A nanobody against a helical surface of a putative pre-16S rRNA nuclease

A site that mixes exposed hydrocarbon with charges of both signs poses a double problem: a binder must cover the nonpolar atoms while supplying partners for the polar groups it shields from water. Such a site lies on a putative pre-16S rRNA nuclease from an unclassified Ignavibacteriota bacterium, approached here with a nanobody of 113 residues. All structures and binding effects described are computed predictions, not measurements.

Target sequence: MSKYKYKRIVCFDYGLKRIGFAVSDELHITVRPHRLFDATSKSLFDDILEELKLQNAGLIVIGQPIRYDGQSSEVLEAIENFREKLSAITKIDVTLYDENFSSKEAMSMMLANGKKKKDRRKKGNLDMTAAAVILRNFINENE

Starting nanobody: DVQLQASGGGSVQAGGSLRLSCVASQNLSDFEFIGWYRQVPGSQRERVALIYKDFKNYAGSVEGRFTISRDNAKNSIYLQMNNLKPEDSAVYYCRADTTRFYWGQGTQVTVSS

Here is the predicted structure of the unmutated complex.
């Protein structure tokens, strides 16, 4: 029996400029892209807290990319900082999930959904879809 | 860019009190998160206390004994530590965040039984 039954699982795809956000249903069967957050906004954490309440979130998943070269250390530190801040200001469980290929999988998901070429070029759609792919993989691995 | 200068550590017997101070090089209103962390050798830094706007968070092990506060006029962040225990012995760090995060230098707290 799931500890988080009747509460949504949510996922952040963190980036230094943009954060993709996806949600599950309350029974953790479906996932969908939902929105973006501006990582540089001074209201970022206020906006996130409001959204977590609206979604009745019970578990927060944060995607953690695999490091491919020496420049990724800034993003990994920022992800750890993001995780720490969320865990400090919410009562919601927060977990990191190691993943790779999320951008390729997000593009494949957009193609499978019949999105037009111009829509696929918007970084916002790719980032939100990447968050949904991360969340789908997390749920599948923890069934 | 941002500098945080922590002070007020020292040695004290169990049951005693200490007050840590951290002076920031710019207005405290510029920071979204302000906090105190501690580290024992061989362990990761752990959150002790944090301020986000009007919200304060404390680690369970220090709740009721430690109080975080701020003084905007002095650009200072404080940690009042009462009823200290030997397990509170650590290096304490202040931290302040904008879109970036900044750590102060550590200050040693040693609590003897």
């Amino acid at each position: 029996m799931s500890k988080y039954k009747y509460k949504r699982i949510v996922c952040f795809d963190y980036g230094l400029k943009r954060i993709g956000f996806a949600v599950s249903d309350e029974l953790h069967i479906t996932v969908r892209p939902h929105r973006l957050f501006d990582a540089t906004s001074k209201s970022l954490f206020d906006d996130i807290l409001e959204e977590l309440k609206l979604q009745n979130a019970g578990l927060i998943v944060i995607g953690q990319p695999i490091r491919y070269d020496g420049q990724s250390s800034e993003v990994l530190e920022a992800i750890e900082n993001f995780r720490e801040k969320l865990s400090a200001i919410t009562k919601i469980d927060v977990t990191l999930y190691d993943e790779n290929f999320s951008s390729k999988e997000a593009m494949s998901m957009m193609l499978a959904n019949g999105k037009k070429k111009k829509d696929r070029r918007k970084k916002g759609n790719l980032d939100m879809t990447a968050a949904a792919v991360i969340l789908r993989n997390f749920i599948n691995e923890n069934e | 860019d941002v500098q945080l200068q922590a002070s007020g550590g020292g040695s004290v017997q169990a049951g005693g009190s200490l007050r840590l101070s951290c002076v920031a090089s710019q207005n405290l209103s510029d920071f979204e998160f302000i906090g105190w962390y501690r580290q024992v050798p061989g362990s990761q830094r752990e959150r002790v206390a944090l301020i986000y706007k009007d919200f304060k968070n404390y680690a369970g092990s220090v709740e009721g004994r430690f109080t975080i506060s701020r003084d905007n006029a002095k650009n200072s962040i404080y940690l009042q530590m009462n009823n200290l225990k030997p397990e509170d012995s650590a290096v304490y760090y202040c931290r302040a965040d904008t879109t970036r995060f900044y750590w102060g230098q550590g200050t040693q707290v040693t609590v003897s039984s």

Numbering is sequential along each chain and follows no antibody scheme. The starting binder lies against a largely helical face that includes the target's Phe45, Asp46, Glu84, Lys85, Ala88 and Ile89. Every substitution is in the binder, and each mutant is built on and compared with the incumbent, the best design so far.

The first mutant is Phe55→Ile + Thr99→Val. Phe55, in CDR2, rests on the target's Ile89, while Thr99, in CDR3, grazes the target's Thr40. The predicted change in binding is a large increase, and this mutant becomes the incumbent. Ile55 and Val99 touch the same partners as before, so the contacts do not explain the gain. A compact branched side chain may fit Ile89 better, or valine may be cheaper to desolvate than threonine, but the two effects cannot be separated.

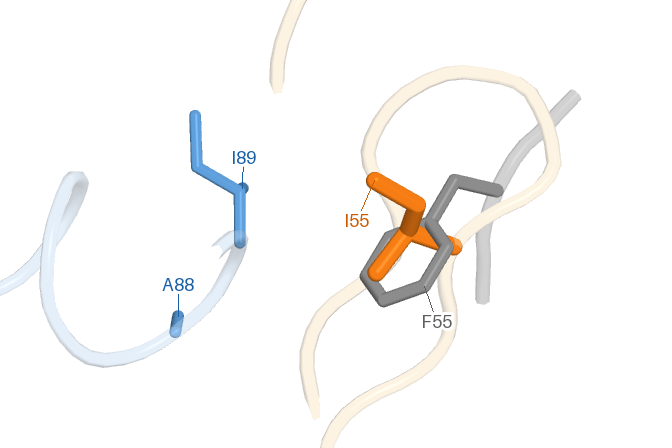
Phe55→Ile beside the target's Ala88 and Ile89, with the old side chain in gray, the new one in orange and target residues in blue. Throughout, dashed lines are the polar contacts of just the one model drawn; a bond that most other predictions lack is treated as absent in the text.

Leu50→Val + Tyr52→Gly + Arg95→Asn alters both CDR2 and CDR3. Leu50 lies against the target's Ala88. Tyr52 covers Phe45 and Ile89 and hydrogen-bonds to the side chain and backbone of Asp46, while Arg95 hydrogen-bonds to Asn81, near the like charge of Lys85. After these substitutions, the predicted affinity is much lower, and the incumbent stands. No reliable bound arrangement emerges. Removing the tyrosine ring and hydroxyl is a plausible cause, although all three side chains shrink.

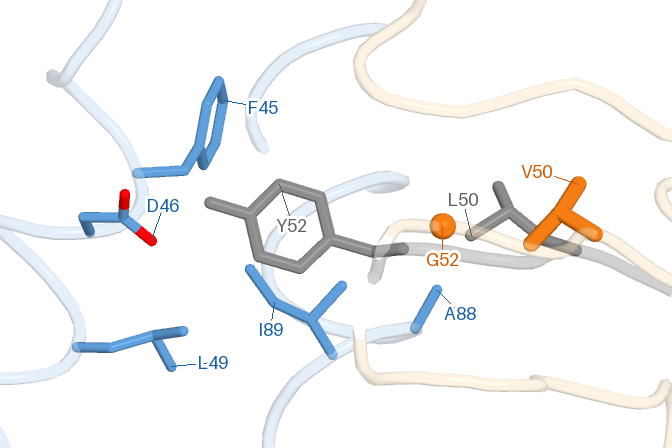
Tyr52→Gly and Leu50→Val, overlaid on the earlier design's pose, with the target's Phe45, Asp46, Ala88 and Ile89.

In Phe33→Tyr + Ile55→Leu, the CDR1 ring being replaced contacts the target's Phe45, Lys85 and Ile89, and Ile55 also meets Ile89. Given this pair, the binder is expected to bind less well, so neither is kept. Tyr33 exchanges Phe45 for Ala88, and Leu55 has no stable partner. The binder's Tyr52 loses Phe45 and its bond to the Asp46 backbone, though it gains Leu49, and the binder's Glu32 comes near the like charge of Asp46. The added hydroxyl may displace the ring at 33, while leucine, branching farther from the backbone, may fit Ile89 poorly.

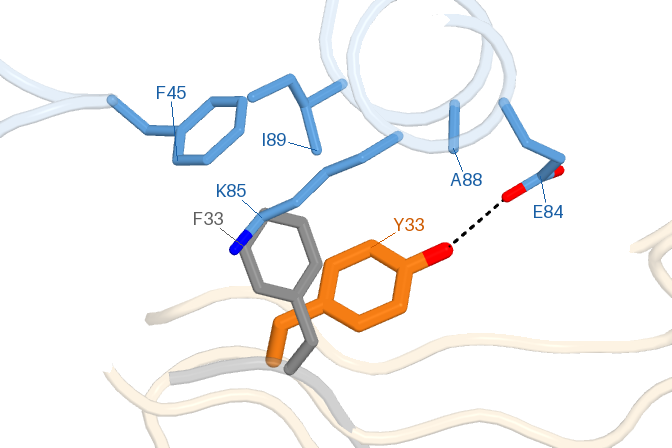
Phe33→Tyr with the target's Phe45, Lys85, Ala88 and Ile89.

Lys53→Arg + Phe101→Ile involves a CDR2 lysine that forms a salt bridge with the target's Asp46 and a CDR3 ring that, in the incumbent, only brushes Glu77. When these are applied, modelled binding goes up, and the mutant becomes the incumbent. Arg53 keeps the salt bridge and adds a hydrogen bond to the backbone of the target's Lys42, while Ile101 lightly touches Asn81. The several donors of the guanidinium group could account for the gain, but Ile101 may share in it.

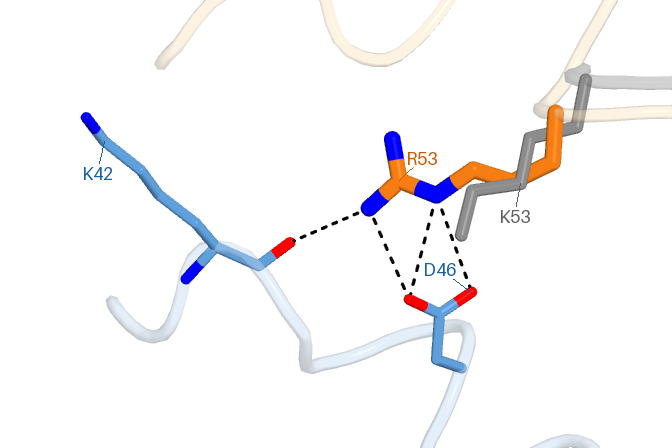
Lys53→Arg with the target's Lys42 and Asp46.

Arg53→His + Ile101→Val revisits the same positions, replacing the partner of the target's Asp46 and Lys42 and the marginal contact with Asn81. The computed change in binding is a decrease, and the incumbent is retained. His53 hydrogen-bonds to Asp46 but makes neither the salt bridge nor the backbone bond, and the binder's Glu32 loses its packing against Lys42. Since Val101 still grazes Asn81, the shorter, mostly neutral histidine is the likelier cause.

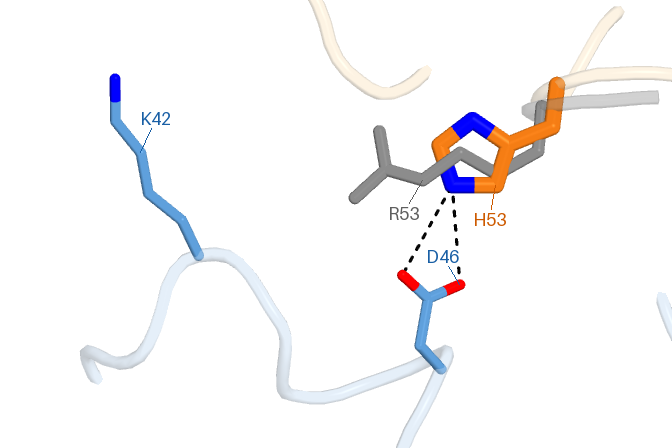
Arg53→His with the target's Lys42 and Asp46.

Arg53→Tyr + Ile55→Thr + Asn57→Tyr lies wholly in CDR2. Arg53 engages the target's Asp46 and Lys42, Ile55 covers Ile89, and Asn57 sits on Ala88 and hydrogen-bonds to its backbone. With these substitutions, the predicted affinity is far lower, and the mutant is discarded. Tyr53 packs against and hydrogen-bonds to Asp46 without a salt bridge, and Thr55 makes no lasting contact. Tyr57 covers Ala88 and Ile89 but lacks the backbone bond, and the binder's Leu50 leaves Ala88. Added aromatic surface apparently fails to repay these losses.

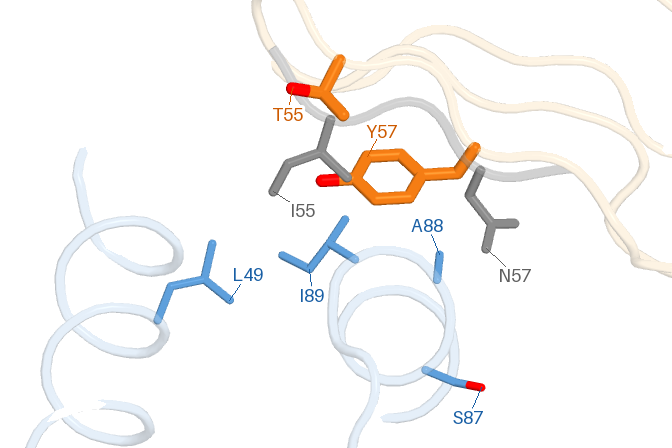
Asn57→Tyr and Ile55→Thr with the target's Leu49, Ser87, Ala88 and Ile89.

Ile34→Leu + Arg100→Asp changes a CDR1 residue and a CDR3 residue, neither in steady contact with the target. Given these, the binder is expected to bind about as well as before, and the incumbent stays. The new residues also remain off the interface, which probably explains why even a charge reversal is tolerated. Elsewhere, the binder's Val99 settles against Thr40 and its Arg47 loses contact with Ala88.

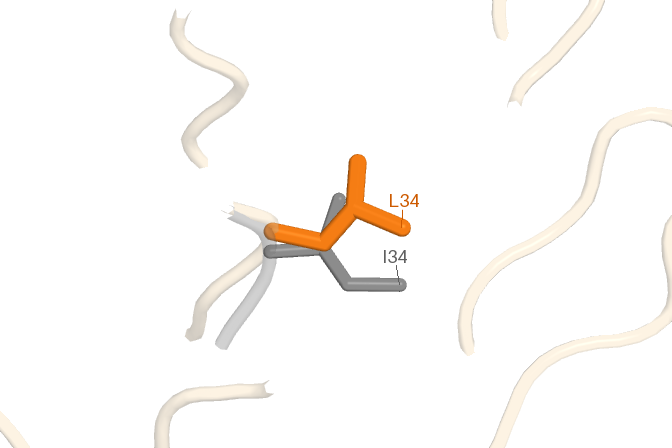
Ile34→Leu, with no target residue near enough to be drawn.

Glu32→Thr + Ile34→Leu + Arg100→Asp combines that same noncontacting pair with a substitution in CDR1, where Glu32 lies against the target's Lys42. When all three are applied, predicted binding rises, and all pass into the new incumbent. Thr32 still packs against Lys42, and Val99 again settles on Thr40. Because the pair alone is neutral, the gain points to Glu32→Thr, at least in this background. Threonine may preserve the packing while removing a negative charge from the neighborhood of the target's Asp46.

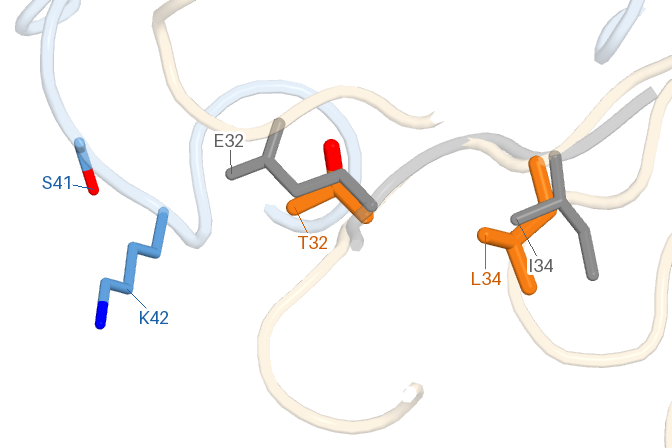
Glu32→Thr and Ile34→Leu with the target's Ser41 and Lys42.

Phe33→Tyr + Ile55→Glu + Val99→Leu replaces the ring on the target's Phe45, Lys85 and Ile89, a second contact with Ile89, and the contact with Thr40. The predicted change in binding is a large decrease, leaving the incumbent in place. Tyr33 again trades Phe45 for Ala88, Glu55 finds no steady partner, and the binder's Asn57 loses both its packing and its bond to Ala88. Leu99 reaches Lys42 as well as Thr40. A carboxylate is probably a poor neighbor for Ile89, and the repeated shift of Tyr33 suggests that its hydroxyl is hard to accommodate.

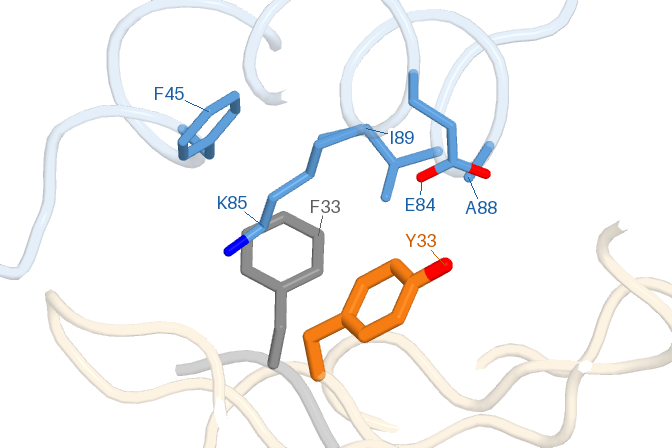
Phe33→Tyr with the target's Phe45, Glu84, Lys85, Ala88 and Ile89.

Phe33→Leu + Asn57→Arg replaces the same ring, together with the amide that bonds to the backbone of the target's Ala88. After this pair, the modelled affinity is much lower, and neither is carried forward. Leu33 retains only Lys85, Arg57 leaves Ala88 for the target's Lys91, and the binder's Ile55 and Val99 lose their packing. Leucine seems too small to span the nonpolar patch, and arginine too long to reproduce the short backbone bond.

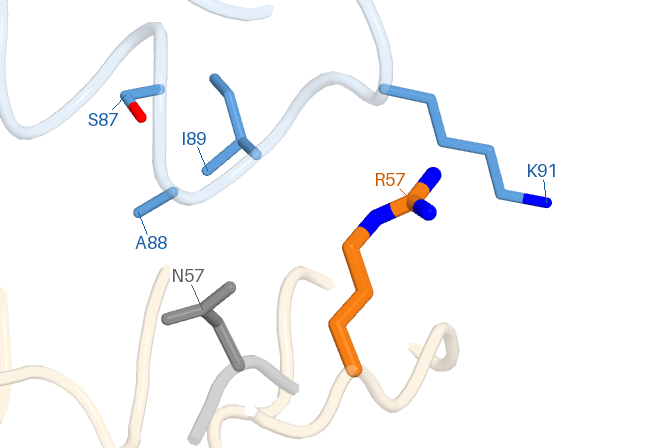
Asn57→Arg with the target's Ser87, Ala88, Ile89 and Lys91.

In Thr32→Ile + Tyr52→Phe + Arg53→Leu, Thr32 starts against the target's Lys42. Tyr52 by now covers Phe45, Leu49 and Ile89 while hydrogen-bonding to Asp46, and Arg53 holds only its salt bridge to that aspartate. Given these substitutions, the binder is expected to bind far worse, and the incumbent remains. The complex cannot be modelled with confidence. Both the hydroxyl and the cation that serve Asp46 are gone, which suggests that nonpolar coverage alone is insufficient.

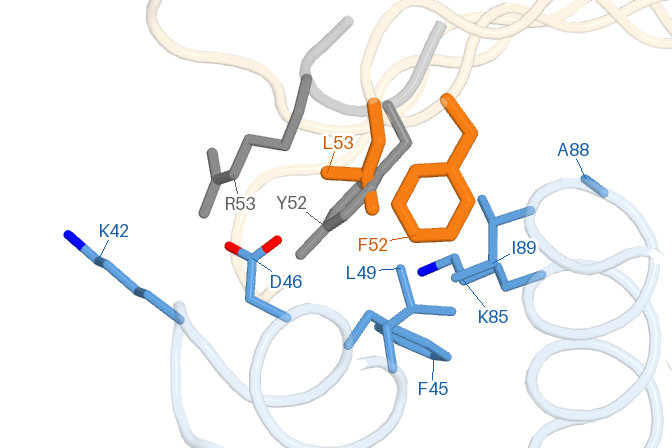
Tyr52→Phe and Arg53→Leu with the target's Lys42, Phe45, Asp46, Leu49 and Ile89.

Tyr52→Arg + Ile55→Val changes two residues that share the target's Ile89, the tyrosine also engaging Phe45, Asp46 and Leu49. If these are applied, predicted binding falls steeply, so they are set aside. No dependable pose is obtained. Arginine could in principle pair with Asp46, but it probably substitutes badly for a ring among nonpolar residues, and valine offers Ile89 less surface.

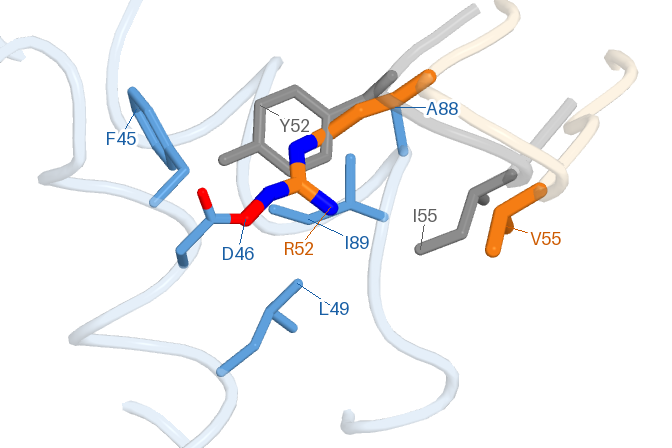
Tyr52→Arg and Ile55→Val with the target's Phe45, Asp46, Leu49 and Ile89.

Leu50→Val + Tyr52→Leu + Arg95→Ser acts on the contact with the target's Ala88, the tyrosine beside Phe45 and Asp46, and an arginine that now bridges to Glu84 as well as bonding to Asn81. The computed change in binding is a large decrease, and the incumbent holds. The binder's placement is uncertain. Leucine cannot donate the tyrosine's hydrogen bonds and serine is uncharged, so polar anchoring is plausibly lost on both helices.

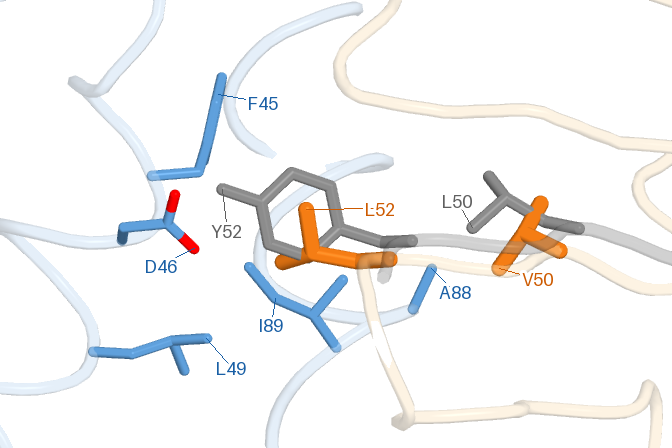
Tyr52→Leu and Leu50→Val with the target's Phe45, Asp46, Leu49, Ala88 and Ile89.

Tyr52→His + Asp97→Leu pairs another change to that tyrosine with replacement of the CDR3 aspartate that forms a salt bridge with the target's Lys85. Afterwards, the predicted affinity is much lower, and the mutant is dropped. Again there is no trustworthy pose. Histidine may be too short to cover Phe45 and reach Asp46 at once, and leucine cannot balance the lysine's charge.

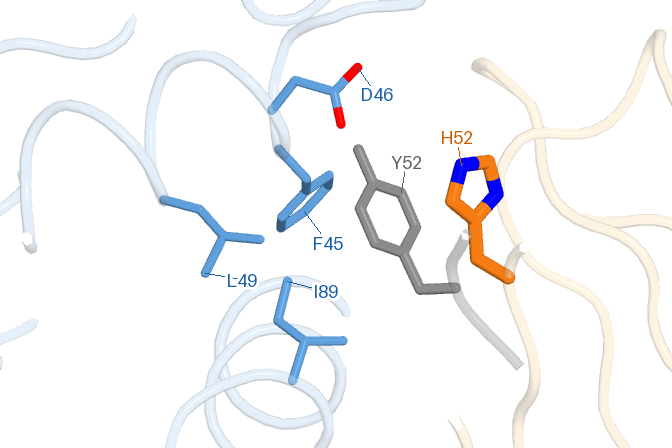
Tyr52→His, overlaid on the earlier design's pose, with the target's Phe45, Asp46, Leu49 and Ile89.

Phe33→Val + Tyr52→Arg + Arg53→Phe replaces both rings that meet the target's Phe45 and Ile89, along with the salt bridge to Asp46. With this set, the binder is expected to bind far less well, and the incumbent is unchanged. The prediction settles on no convincing complex. A ring and a cation remain in CDR2, but their exchanged order presumably presents each to the wrong surface, and valine likely covers little of what Phe33 does.

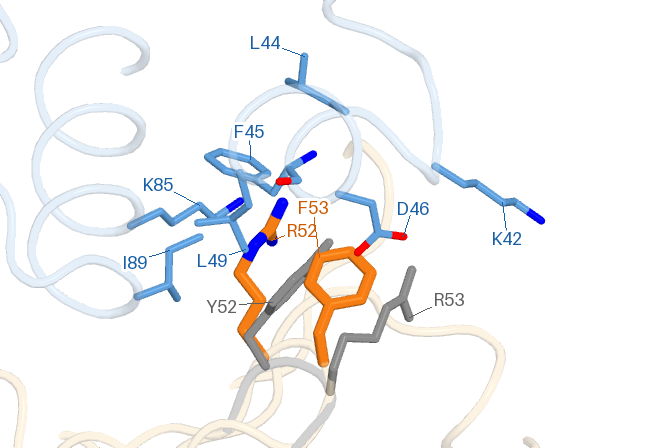
Tyr52→Arg and Arg53→Phe, overlaid on the earlier design's pose, with the target's Phe45, Asp46, Leu49 and Ile89.

Tyr52→Gly + Arg53→Ile changes only the two residues that engage the target's Asp46, one also covering Phe45, Leu49 and Ile89. When it is applied, modelled binding goes down sharply, and the incumbent is kept. No credible pose results, probably because neither new side chain can partner the aspartate and glycine leaves the nonpolar patch exposed.

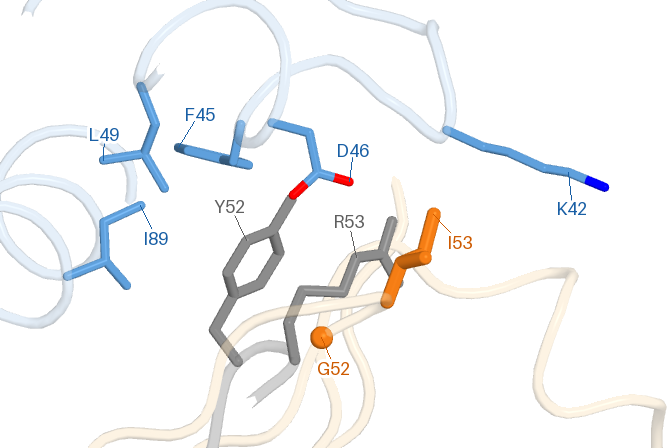
Tyr52→Gly and Arg53→Ile with the target's Lys42, Phe45, Asp46, Leu49 and Ile89.

The best design overall is thus the eighth mutant, carrying Glu32→Thr + Ile34→Leu + Lys53→Arg + Phe55→Ile + Thr99→Val + Arg100→Asp + Phe101→Ile. Its interface is modelled with confidence, and it is predicted to bind far better than the starting nanobody.

Final sequence: DVQLQASGGGSVQAGGSLRLSCVASQNLSDFTFLGWYRQVPGSQRERVALIYRDIKNYAGSVEGRFTISRDNAKNSIYLQMNNLKPEDSAVYYCRADTVDIYWGQGTQVTVSS

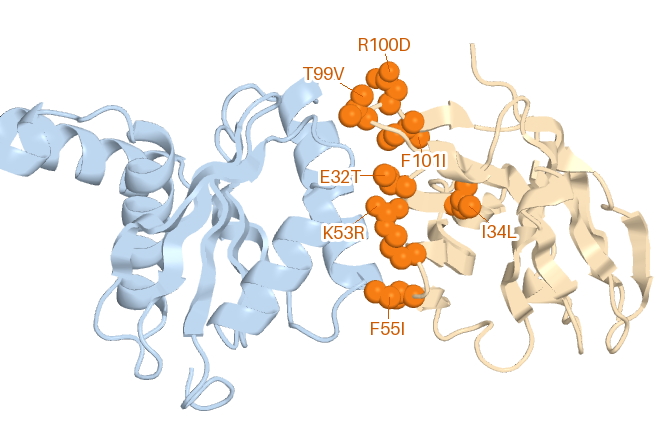
The final complex, with the target in pale blue, the binder in pale orange and side chains that differ from the start as orange spheres.

The predictions favor a binder that covers the target's Phe45, Leu49, Ala88 and Ile89 with closely fitted nonpolar groups: phenylalanine at binder position 33, leucine at 50, tyrosine at 52 and isoleucine at 55. Tyr52 appears central because it also bonds to Asp46. Every mutant lacking it loses a reliable pose, although none changes it alone. Around this core, the favored arrangement has Arg53 on Asp46, Asn57 on the Ala88 backbone, Asp97 on Lys85, and Arg95 on Asn81 and Glu84, the latter also held by the binder's unvaried framework residues Tyr37 and Arg47. Small uncharged residues suit the rim, with Thr32 against Lys42 and Val99 against Thr40, while positions 34 and 100 appear tolerant. With the caution that substitutions come in groups, the predictions argue against adding a hydroxyl or removing the ring at 33, placing a polar residue at 55 or a bulky one at 57, keeping an acid at 32, and depriving Asp46 of its hydroxyl and cationic partners.